The target is the 15.4 kDa class V heat shock protein of Arabidopsis thaliana.

Target sequence: MDFQTIQVMPWEYVLASQSLNNYQENHVRWSQSPDSHTFSVDLPGLRKEEIKVEIEDSIYLIIRTEATPMSPPDQPLKTFKRKFRLPESIDMIGISAGYEDGVLTVIVPKRIMTRRLIDPSDVPESLQLLARAA

Starting minibinder: SELRLSPDEARYVLLIALEEGDEELLRFGREIIEQQAAEEYSDEMNDILIAYDEALREIERRRRQ

All structures and binding effects here are computed predictions, and experiments might show otherwise.

The first mutant is V13M/L18Q/I32M/E58Y. Binder V13 rests against target L127, I32 grazes target I118 and L127, and L18 and E58 have no lasting contacts. Predicted affinity is about unchanged, so the start remains the running best. In a shifted pose, M13 still meets target L127 and M32 settles on target I118, suggesting that methionine can serve in both hydrophobic spots.

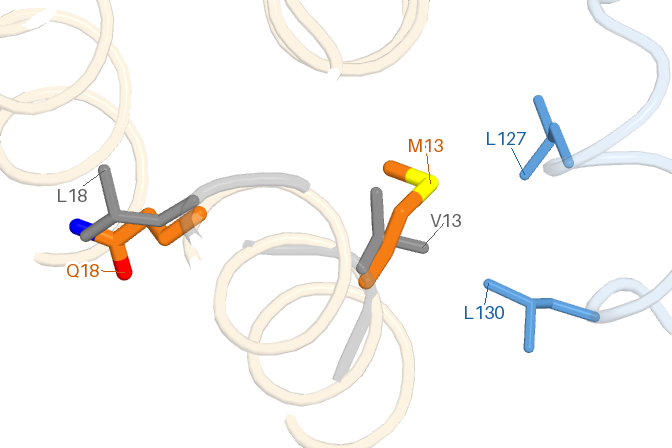
V13M and L18Q with target L127 and L130, the old binder overlaid on the new pose; old side chains are gray, new ones orange and target residues blue. In every panel, a dashed line is a polar contact in that particular model; a bond that most other predictions lack is treated as absent in the text.

R30W replaces a binder arginine lying near the like charge of target R85. The mutant is predicted to bind worse and is dropped. W30 only brushes target R85, and the binder moves, losing contacts with target I118, D122 and L127. Those losses may outweigh any relief from repulsion.

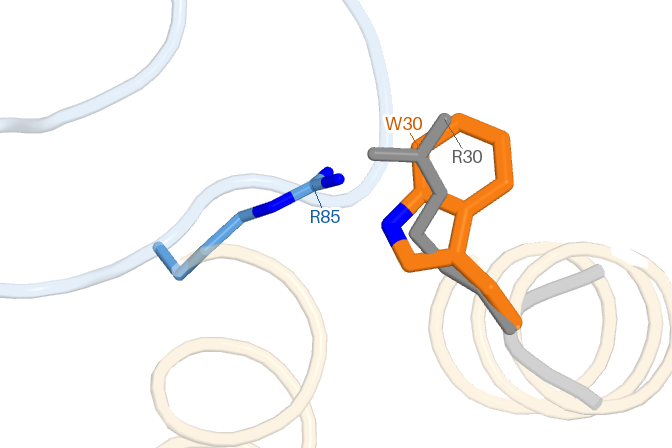
R30W beside target R85.

Y41V/D47M changes a loop tyrosine that leans on target W30 and a helix 3 aspartate salt-bridged to target R82. Predicted affinity falls steeply, and neither mutation is kept. No reliable pose emerges. Losing the aromatic packing, the charge pair or both could be responsible.

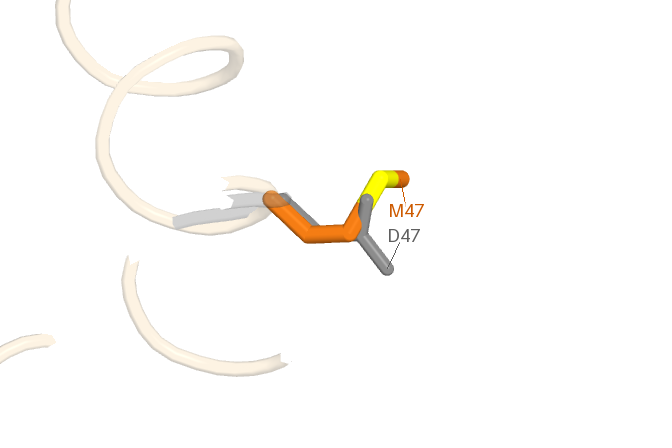
D47M, with the old binder overlaid on the new pose.

I16R alters a helix 1 residue with no steady partner on the target. It is expected to help slightly and becomes the running best. The pose adjusts, with R16 and V13 both reaching target L130. Arginine's long hydrocarbon stem probably spans a gap that isoleucine cannot.

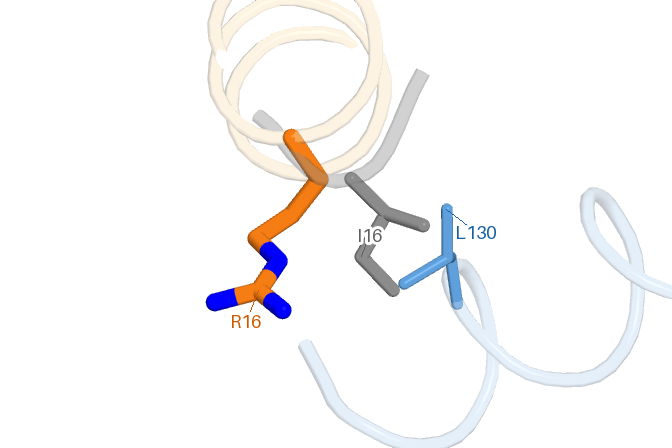
I16R with target L130.

E31R reverses the charge of a glutamate paired with target R116. This mutant is predicted to bind slightly more weakly and is set aside. R31 hydrogen-bonds to the backbone of target R116 in a shifted pose, but trading a salt bridge for neighboring positive charges likely costs more than that bond returns.

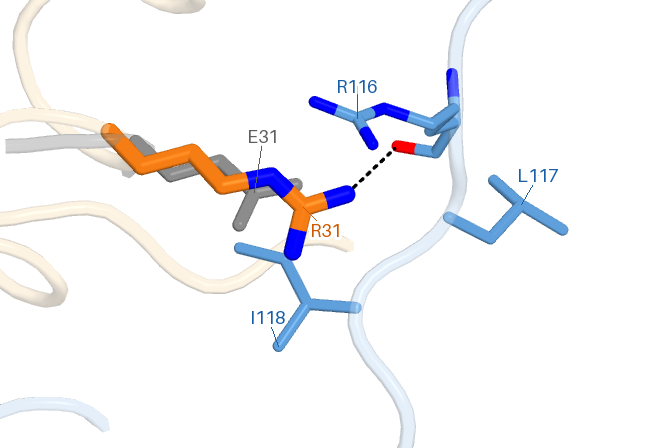
E31R with target R116, L117 and I118.

In L25H/I50Y, the outgoing leucine touches target L127 and the isoleucine touches target K83. Predicted binding holds about level, and the running best stays. The binder repositions, with H25 meeting target P124 and hydrogen-bonding to target S126, and Y50 lying against target S17 and Y60. These gains may be offset by helix 1 losing contacts with target L130.

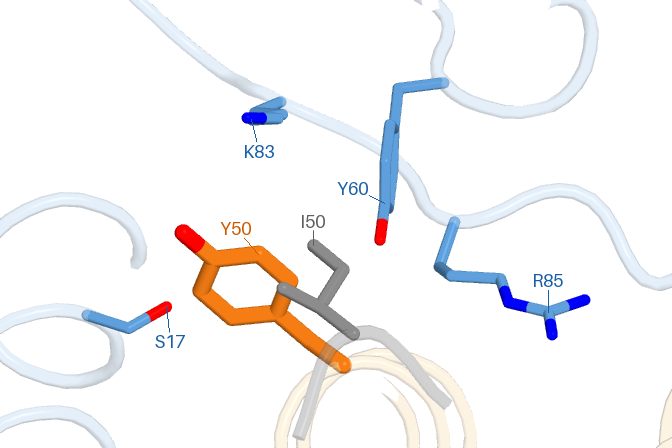
I50Y among target S17, Y60, K83 and R85.

F28N/L49Y replaces a phenylalanine nestled among target I118, D122, V123, P124 and L127, and a leucine resting on target R85. The pair is predicted to bind far worse and is discarded. The binder cannot be placed with confidence. A small polar asparagine would plausibly fill the ring's largely hydrophobic site poorly, though L49Y may also contribute.

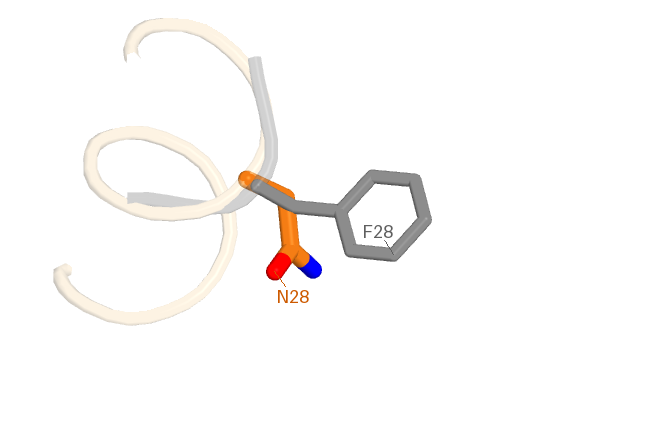
F28N, with the old binder overlaid on the new pose.

Next comes E2P/L3F/E9Q/E31R. Beforehand, E2 has no stable contact, L3 touches target V123, E9 touches target A131 and A134, and E31 pairs with target R116. Predicted affinity rises, and all four mutations are carried forward. F3 spreads across target P120, V123, L127 and Q128, while P2 only skims the surface. Q9 and R31 hydrogen-bond to the backbones of target A131 and R116, respectively. The broader hydrophobic coverage by F3 is an appealing explanation, but no mutant isolates it. Since E31R alone is slightly unfavorable, it may simply be tolerated here.

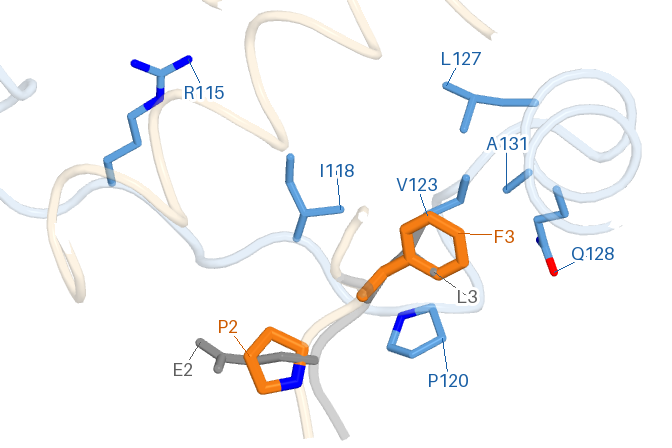
L3F and E2P with target residues including I118, P120, V123, L127 and Q128.

I50W enlarges the binder side chain that sits against target K83. It is expected to hurt and is not kept. W50 retains that contact and reaches target Q18, N21 and Y60, yet binder N46 loses its hydrogen bond to the backbone of target K83. Tyrosine is tolerated here alongside L25H, so the still bulkier indole may be what unsettles its neighbors.

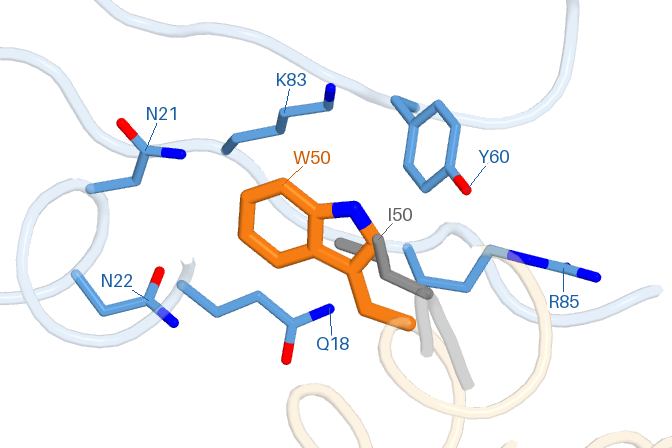
I50W among target Q18, N21, N22, Y60, K83 and R85.

D8R swaps out a helix 1 aspartate that hardly reaches target A134. The mutant is predicted to bind slightly more tightly and takes over as the running best. R8 lies against target A134 and hydrogen-bonds to its backbone. That alanine ends the target chain, where a long, positive side chain is probably a better match than a short acid.

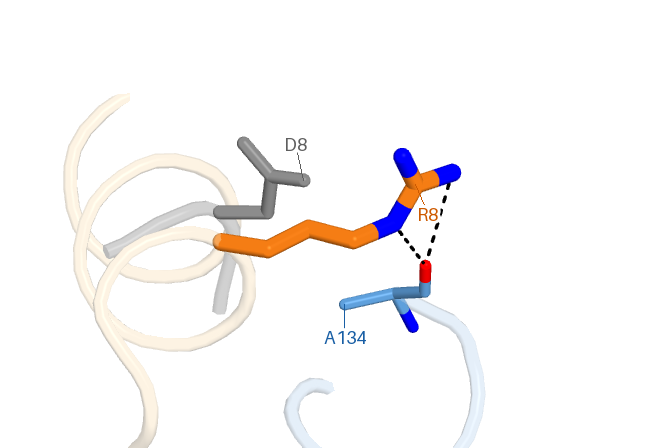
D8R with target A134.

E24R/A37M changes two helix 2 residues, neither in steady contact with the target. Together they are predicted to boost binding, and both join the running best. R24 still has no partner and M37 merely grazes target P87, so direct contacts do not explain the gain. Elsewhere, Y41 picks up target F84 and I50 picks up target R85, which may point to an indirect effect.

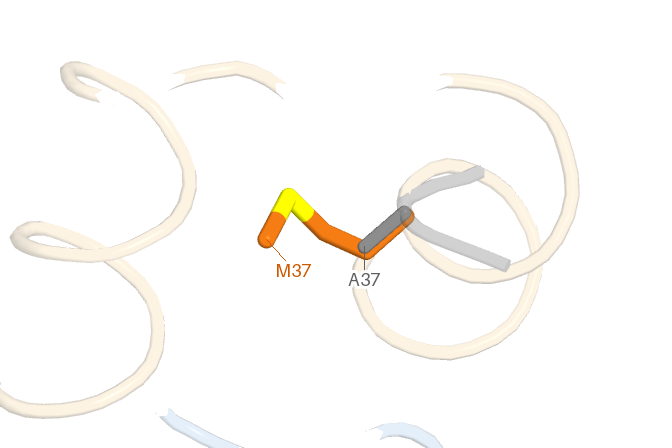
Close-up of A37M on the binder.

D47S removes an aspartate that now only brushes target Q18 and R82. Predicted affinity falls, so D47 stays. S47 hydrogen-bonds to target Q18, but packing against target I118, R85 and Y60 thins elsewhere. A negative charge near target R82 may matter even without a steady salt bridge, which would also fit the Y41V/D47M result.

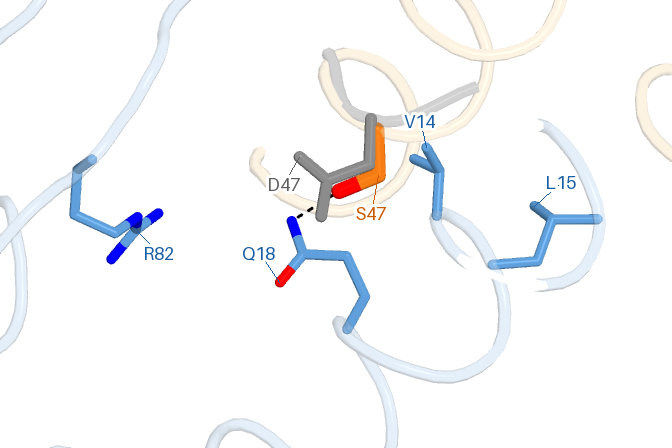
D47S with target V14, L15, Q18 and R82.

Y12E/I32L/L49I/E54K spans all three helices. Y12 covers target L130, A133 and A134, I32 touches target I118 and L127, L49 meets target R85, and E54 has no regular partner. The combination is predicted to diminish binding, though with some doubt, and is left behind. E12 keeps only target A134, L32 adds target V123, I49 stays on target R85, and K54 reaches target Q18. Placing an acid by the target's nonpolar tail and terminal carboxylate may be the cost, but the mutations cannot be separated.

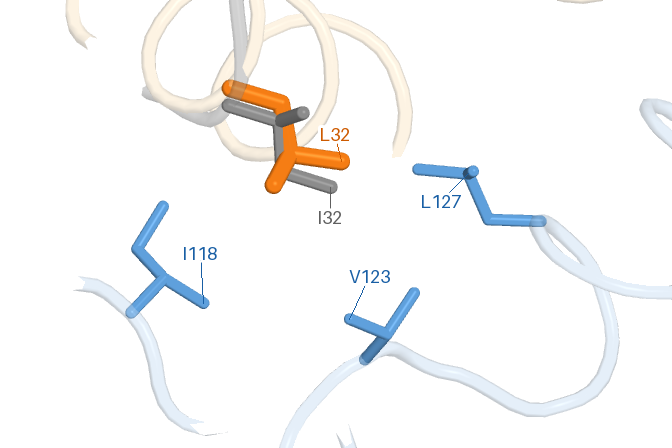
I32L with target I118, V123 and L127.

Y12A/V13I trims that same tyrosine from target L130, A133 and A134 and enlarges the valine on target L127. Predicted binding barely moves, leaving the running best in place. A12 scarcely touches target A134, while I13 contacts both target L127 and L130. Either the isoleucine compensates or the tyrosine ring contributes little.

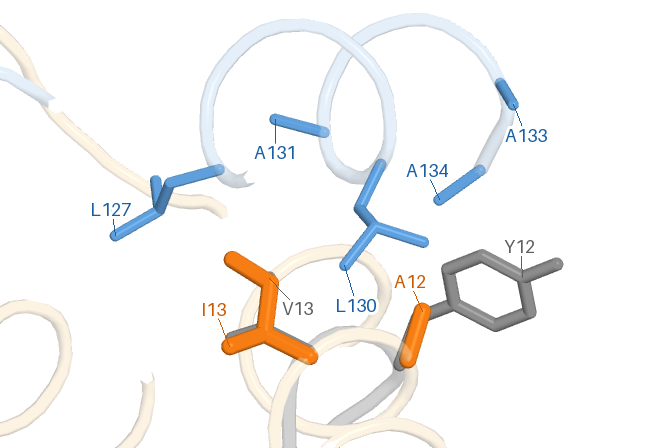
V13I and Y12A with target L127, L130, A131, A133 and A134.

The best design overall carries E2P/L3F/D8R/E9Q/I16R/E24R/E31R/A37M. It is predicted to bind far better than the start, with a confidently modelled interface.

Final sequence: SPFRLSPRQARYVLLRALEEGDERLLRFGRRIIEQQMAEEYSDEMNDILIAYDEALREIERRRRQ

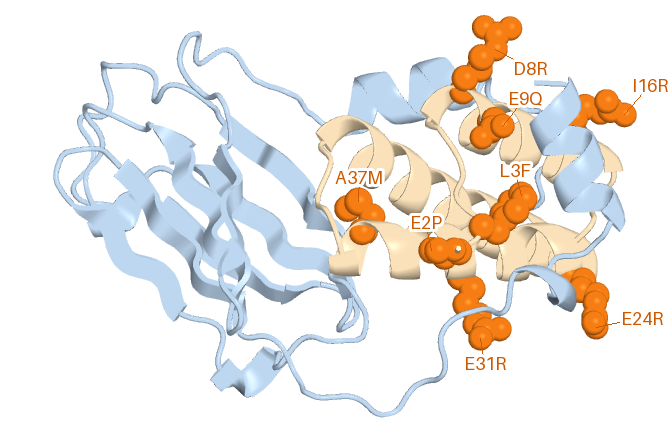
The final complex, with the target pale blue, the binder pale orange and side chains that differ from the start as orange spheres.

The predictions favor a binder that covers the target's C-terminal stretch, especially I118, V123 and L127, with hydrophobic side chains: aromatics at binder positions 3 and 28, and nonpolar residues at 13 and 32. Long polar side chains extend this surface, with binder R16 on target L130, and binder R8 and Q9 donating hydrogen bonds to the backbone near the target's end.

Around the target's strands, the favored design mixes packing with complementary charge. Binder Y41 sets an aromatic ring against target W30 and F84, and binder N46 bonds to the strand backbone. Acids at binder 34 and 53 pair with target R85, those at 43 and 47 lie by target R82, and binder R57 pairs with target D57.

The predictions argue against tryptophan at binder 30 or 50, removing the acid at 47, and the paired mutations that take away F28 or Y41. As I50W and D47S suggest, new local contacts are worth little if established ones are lost elsewhere.